A binder for this site on the PedN-like acyl carrier protein from Profftella faces a mixed surface. Aliphatic side chains on helices and an adjoining loop lie among glutamate and lysine residues, so nonpolar carbon must be covered without stranding a charge away from water or a partner.

Target sequence: MTKNNIFNVIKKNILDTLPKISPHIISYEKKLVDLGANSVDRIEIIIMSMKDLNIKIPLLNFSKVSTIEDLINVFFAKLN

Starting nanobody (VHH) sequence: EVQLVESGGGLVQAGGSLRLSCVASGIIIRDHGMAWYRQPPGNERDWVATIIDDDLLYADSVKGRFTVSRDNAKNTLYLQMNSLEPEDTATYYCWDYYERIWGQGTLVTVSS

Predicted complex (target, then binder):
């Protein structure tokens, strides 16, 4: 599983959770909070991305996630 | 067809307790991420609690007073609500993250 494949899963779930977001502003360096995601939105994005990637990661492991790249790296480490 | 059916709402005095139930069909509740939300009269739906695998999360406003749990044999999600306050008055909904569906809601009214 490549980081770009993981990014595309996260991007889909961001758009499903935050339907007003333009796909073009979603990038590795973007913070979820800067896209308008509150803490509940972030949990939904994480839960759905774990489902789509078919992995289970304790939610504590996401406590330091700020950017989309941070989120990608947590998933990437579990998948590889 | 996936369905979620909430029950257990009613009128209760401040300081009282209620337990809400959400019976699921068409899914195995143990395998899904689930949540409780509430919608106070005239307001937006607010998140209350989430259960996924071994993780339990609560909104700050309910932490220590509300407990989310499951009975896998009955395929039922519960919300135990203690020390109820008038501000807890709302229609309570269960939510399945994977199916992205709501139940019909159950009304809780907390009187002072």

All structures and mutational effects here are inferred from computation rather than measured. Numbering is sequential along each chain, not by an antibody scheme. Residues belong to the binder unless labelled as the target's.

## Variant 1: D55G, Y97L

In CDR2, D55 rests against target L59 and hydrogen-bonds to its backbone, while Y97 in CDR3 lies against target E44 and I47. The prediction for D55G with Y97L is far worse than for the start, which remains the running best. No reliable complex emerges. Glycine cannot make the side-chain hydrogen bond and leucine lacks the ring, so either loss could matter.

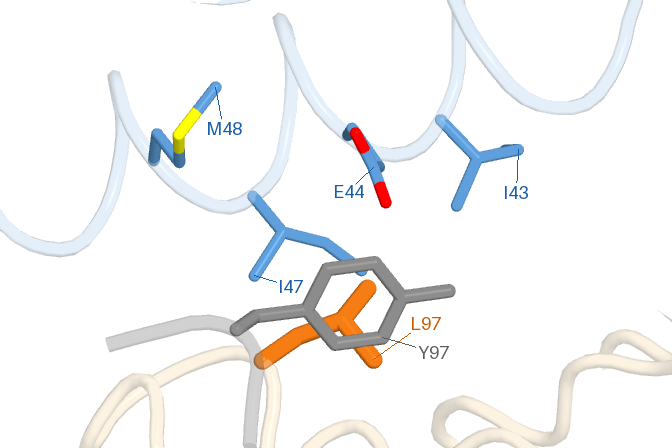
Y97L is shown near target I43, E44, I47 and M48, with the old side chain gray, the new one orange and target residues blue. Only one of the repeated predictions is pictured each time, with dashes for its possible hydrogen bonds; the text counts only contacts that most of the models share.

## Variant 2: D55Y, Y97M

The same contacts, D55 with target L59 and Y97 with target E44 and I47, are at stake. D55Y with Y97M makes predicted binding much weaker, and neither is kept. The binder's placement is uncertain, and the loss of the carboxylate again cannot be separated from that of the ring at 97.

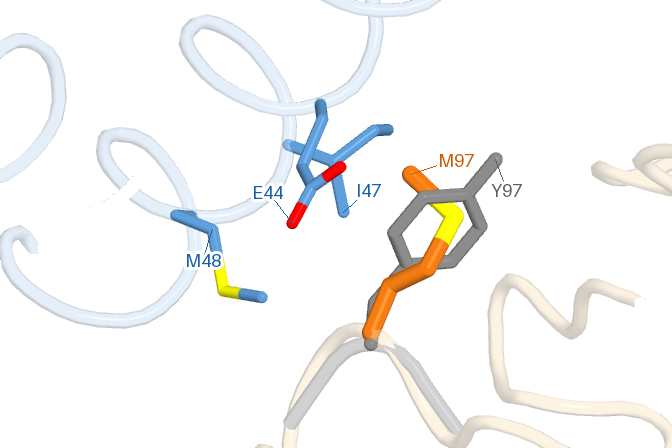
Y97M is shown beside target E44, I47 and M48.

## Variant 3: I52P, L57N, Y97L

I52 touches target I47 and L59, L57 touches target I43 and L59, and Y97 meets target E44 and I47. With all three mutated, the binder is expected to bind far less readily, and the start is retained. No dependable pose results. Proline may distort CDR2, and asparagine puts a polar amide where leucine met hydrocarbon.

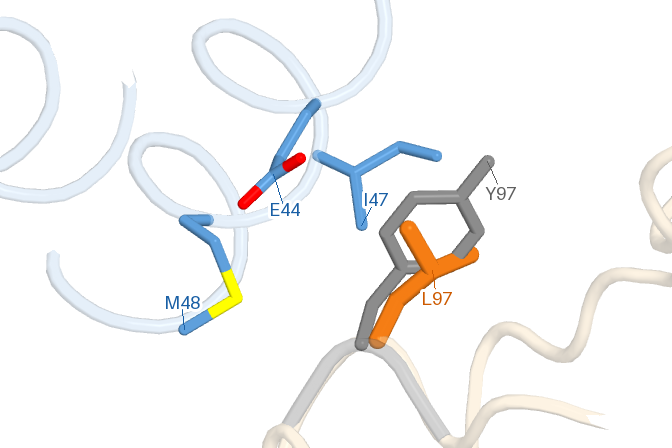
Y97L, overlaid on the earlier design's pose, is shown with target E44, I47 and M48.

## Variant 4: G33P, L56T, Y98N

G33 in CDR1 and L56 in CDR2 have no persistent target contact, whereas Y98 in CDR3 lies on target I47 and K51. The computed outcome is far worse, and the set is dropped. The complex is unresolved, but backbone strain from proline or loss of the aromatic surface could contribute.

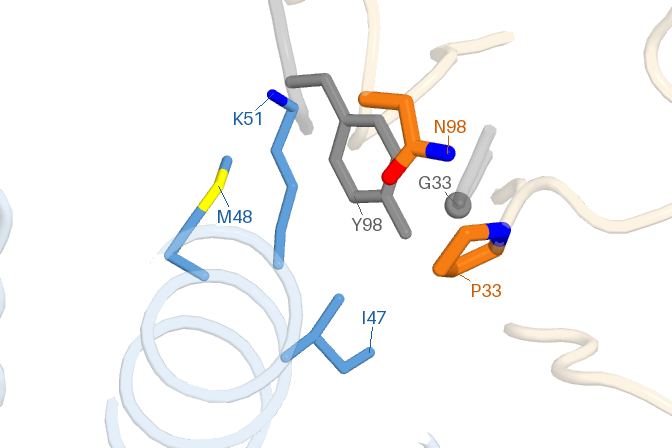
Y98N and G33P are shown with target I47, M48 and K51.

## Variant 5: T50Y, Y98R, R100L

T50 in CDR2 grazes target I47, Y98 covers target I47 and K51, and R100 in CDR3 forms a salt bridge with target E44. These mutations make modelled binding much weaker and are discarded. Although no pose can be trusted, removing an ion pair and placing arginine near target K51 are both plausible costs.

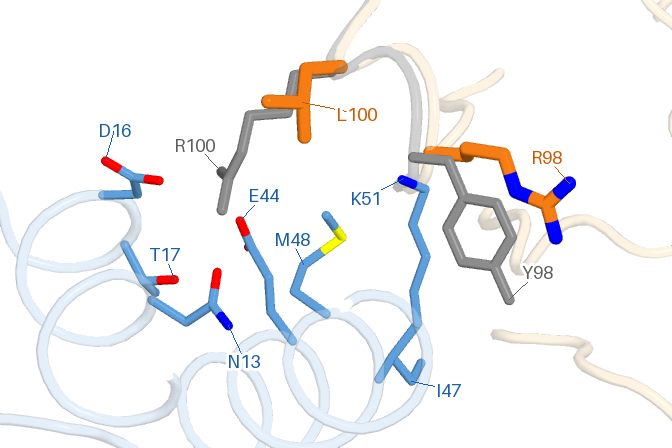
R100L and Y98R, overlaid on the earlier design's pose, are shown with target residues including D16, E44, I47 and K51.

## Variant 6: L57I, Y98Q

L57 sits against target I43 and L59, and Y98 against target I47 and K51. Carrying L57I and Y98Q, the binder is predicted to engage far less readily, so the start stands. Its orientation is undetermined. Glutamine offers less nonpolar surface than tyrosine, though isoleucine's different branching may also matter.

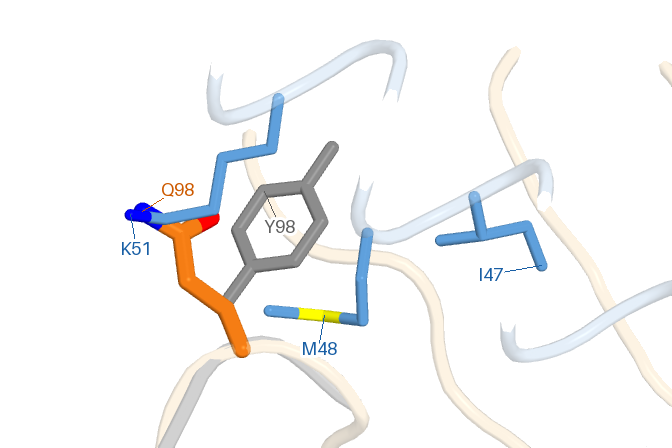
Y98Q, overlaid on the earlier design's pose, is shown with target I47, M48 and K51.

## Variant 7: I52Y, D53E

In CDR2, I52 contacts target I47 and L59, and D53 lies against target K56 in a salt bridge. The prediction for I52Y with D53E is better, and this variant becomes the running best. Y52 keeps both contacts and also reaches target M50, while E53 preserves the salt bridge. Broader coverage of the hydrophobic patch is a likely reason, although the mutations are not separated.

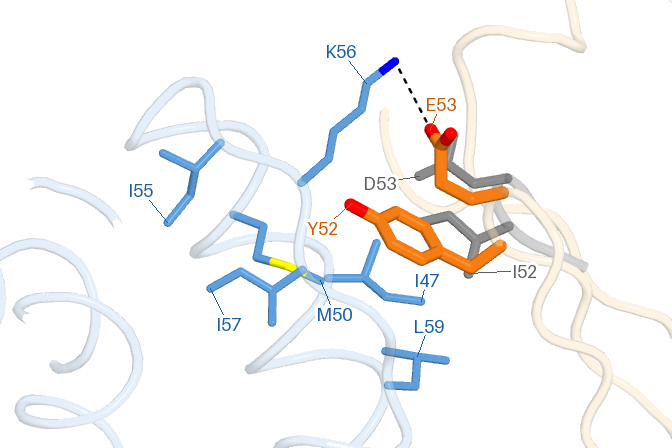
I52Y and D53E are shown with target residues including I47, M50, K56 and L59.

## Variant 8: G33A, D55E, R100K

G33 makes no lasting contact, D55 now touches target P58 and L59 and bonds to the latter's backbone, and R100 pairs with target E44. Together the mutations make predicted binding much stronger, and all are carried forward.

A33 meets target I47, which Y98 ceases to touch. E55 keeps its predecessor's contacts and adds a hydrogen bond to the backbone of target L60, while K100 pairs with target D16 instead. The longer carboxylate may reach the backbone amides more easily, and the new methyl may fill a gap, but neither effect is isolated.

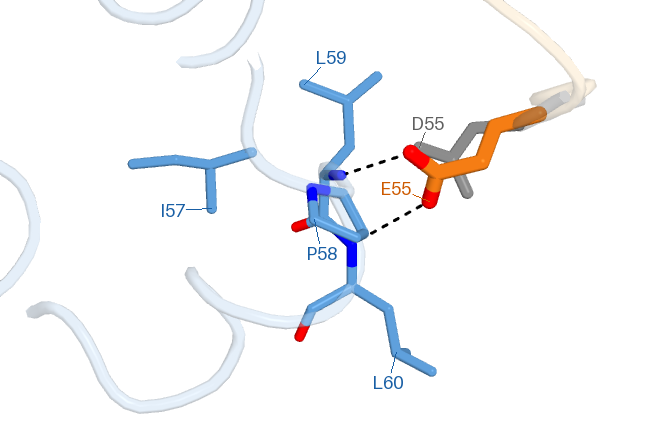
D55E is shown with target I57, P58, L59 and L60.

## Variant 9: E53K, Y97Q, Y98H

E53 pairs with target K56, Y97 rests on target E44 and I47, and Y98 on target K51. With these replaced, the binder is expected to bind far less readily, leaving the running best unchanged. No credible complex is obtained. Repulsion between K53 and target K56 is possible, as is poorer packing without the tyrosines.

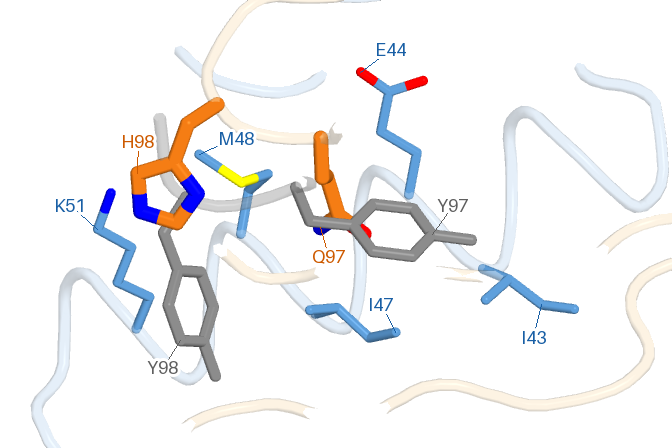
Y97Q and Y98H are shown with target I43, E44, I47, M48 and K51.

## Variant 10: E55D, Y98F

E55 hydrogen-bonds to the backbone of target L59 and L60, and Y98 touches target K51. The computed result for E55D with Y98F is worse, and neither is retained.

D55 loses the bond to target L60 and takes over the salt bridge to target K56 from E53. Y52 trades target L59 for target K56, K100 switches from target D16 to target E44, and F98 adds target M48. The shorter acid may unsettle CDR2, though the missing hydroxyl at 98 could contribute.

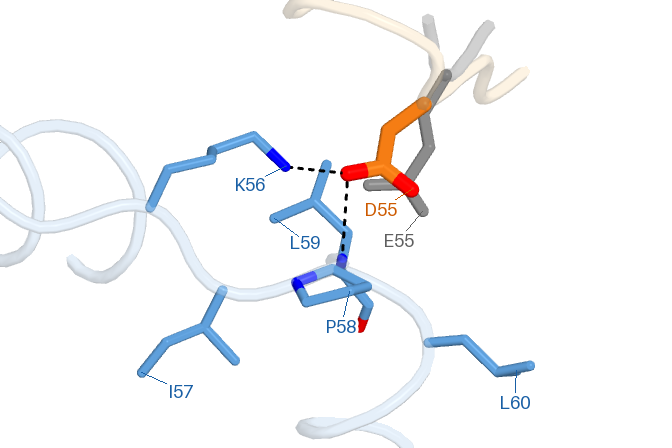
E55D is shown with target K56, I57, P58, L59 and L60.

## Variant 11: Y52V, E55M, L57I

Y52 spans target I47, M50 and L59, E55 meets target P58, L59 and L60, and L57 touches target I43 and L59. The mutations make modelled binding much weaker and are set aside. V52 and M55 touch only target L59, I57 touches only target I43, and K100 loses target D16. Thinner packing and the missing backbone hydrogen bonds probably share the cost.

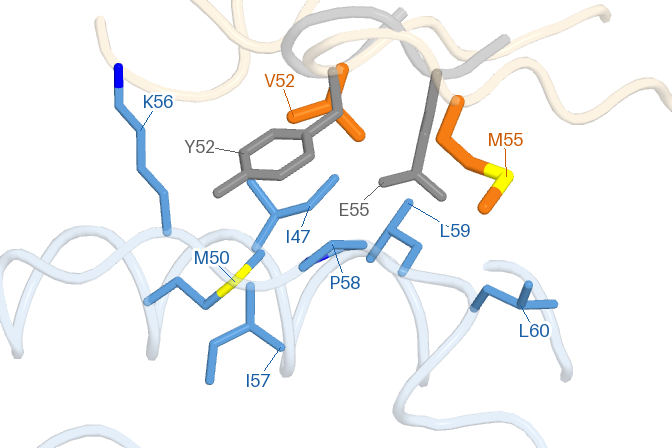
Y52V and E55M are shown with target residues including I47, M50, P58, L59 and L60.

## Variant 12: E53Q

E53 lies along target K56 and pairs with its charge. With E53Q, the binder is predicted to bind about as before, and E53 stays. Glutamine keeps the packing without the salt bridge, suggesting that this ion pair adds little.

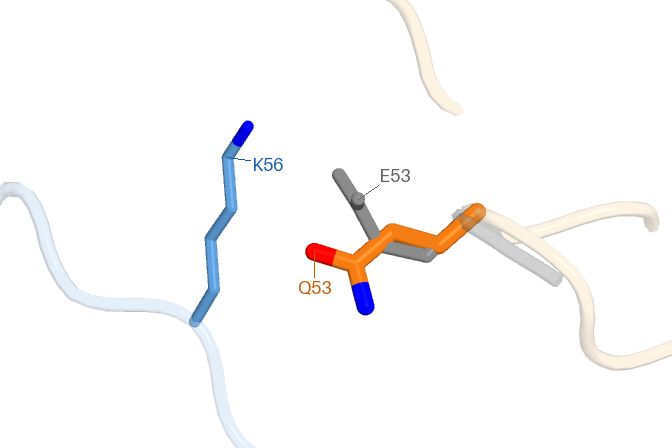
E53Q is shown beside target K56.

## Variant 13: E53Y

The same glutamate, partner to target K56, becomes tyrosine. The prediction is essentially no different, and E53 again stays. Y53 rests against target K56, and Y98 gains contact with target M48. Position 53 appears to accept quite different neutral side chains that can lie along the lysine.

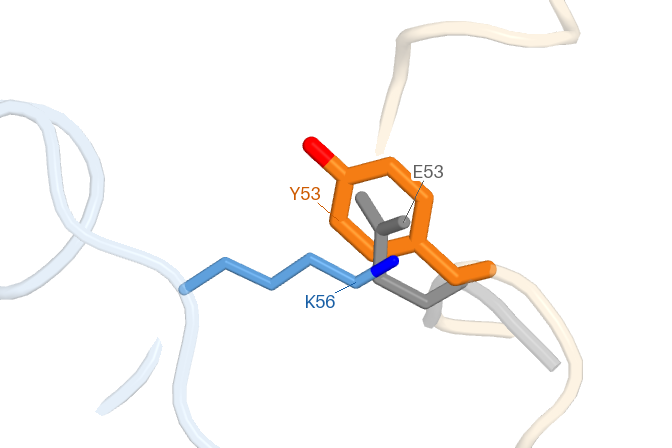
E53Y is shown beside target K56.

## Variant 14: L56I

L56 lies between the interface residues E55 and L57 but has no consistent target contact. L56I makes predicted binding stronger and joins the running best. I56 has no consistent contact either, and K100 loses its salt bridge to target D16. The contacts do not explain the gain, although a β-branched side chain might steady the local backbone.

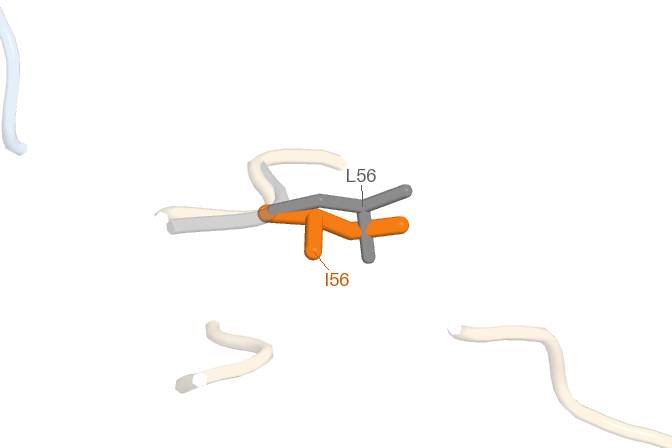
L56I is shown, with no target residue close enough to draw.

## Variant 15: Y52T, Y98F

Y52 covers target I47, M50 and L59, and Y98 now lies on target M48 and K51. Bearing Y52T and Y98F, the binder is expected to bind far less readily, and both are dropped. T52 only brushes target L59, F98 keeps only target K51, and E53 no longer packs against target K56. Threonine is probably too small to cover the patch, though Y98F may share responsibility.

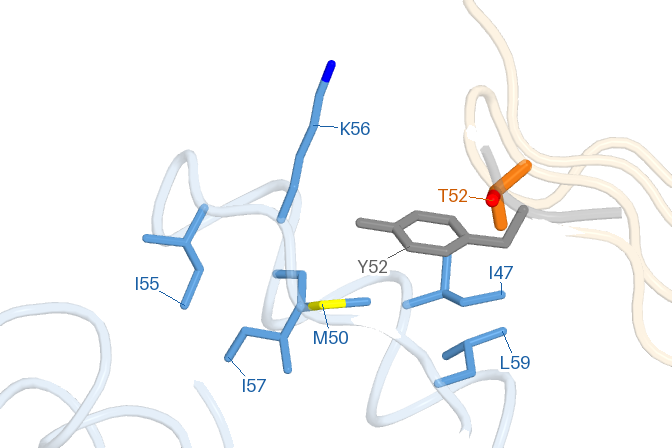
Y52T is shown with target residues including I47, M50, K56 and L59.

## Variant 16: Y52I, K100M

Y52 contacts target I47, M50 and L59, and K100 pairs with target E44 in the running best. The computed outcome for Y52I with K100M is far worse, and neither is adopted. No reliable pose is found. Isoleucine did not reach target M50 in the starting design, and methionine cannot form a salt bridge, so either could be responsible.

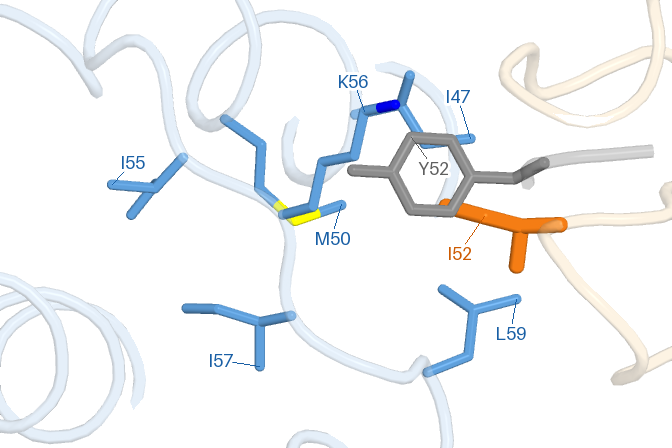
Y52I is shown with target residues including I47, M50, K56 and L59.

## The resulting design

The overall best is variant 14, carrying G33A, I52Y, D53E, D55E, L56I and R100K. It is predicted to bind far better than the start, with a confidently modelled interface.

Final sequence: EVQLVESGGGLVQAGGSLRLSCVASGIIIRDHAMAWYRQPPGNERDWVATIYEDEILYADSVKGRFTVSRDNAKNTLYLQMNSLEPEDTATYYCWDYYEKIWGQGTLVTVSS

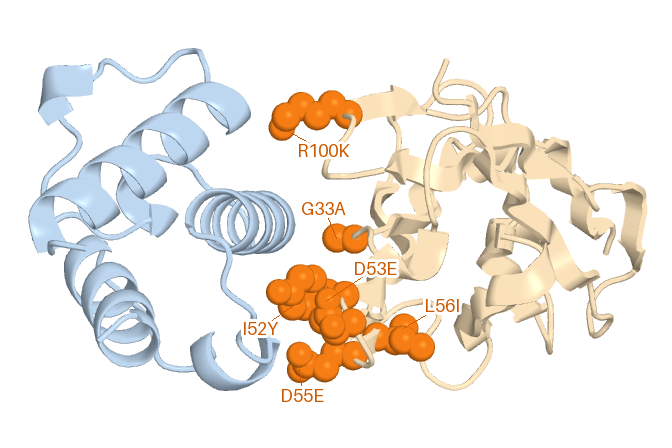
The final complex is shown with the target pale blue, the binder pale orange and side chains that differ from the start as orange spheres.

The predictions favor broad nonpolar coverage of the target's helical face. Y52 spans target I47, M50 and L59, the small A33 meets target I47, L57 lies on target I43 and L59, and framework W47, never varied, covers target V40 and I43. In CDR3, Y97 lies over target E44 and I47, and Y98 over target M48 and K51.

Around this patch, the favored design has a glutamate at 55, long enough to reach the backbone of target L59 and L60, and a positive side chain at 100 near target E44. Isoleucine is preferred to leucine at 56 despite making no steady contact. Position 53, beside target K56, accepts glutamate, glutamine or tyrosine.

The predictions disfavor smaller residues at 52, a shorter or uncharged residue at 55, an uncharged one at 100, and replacement of L57, Y97 or Y98. These cautions all come from combined mutations, so the cost of each alone is uncertain.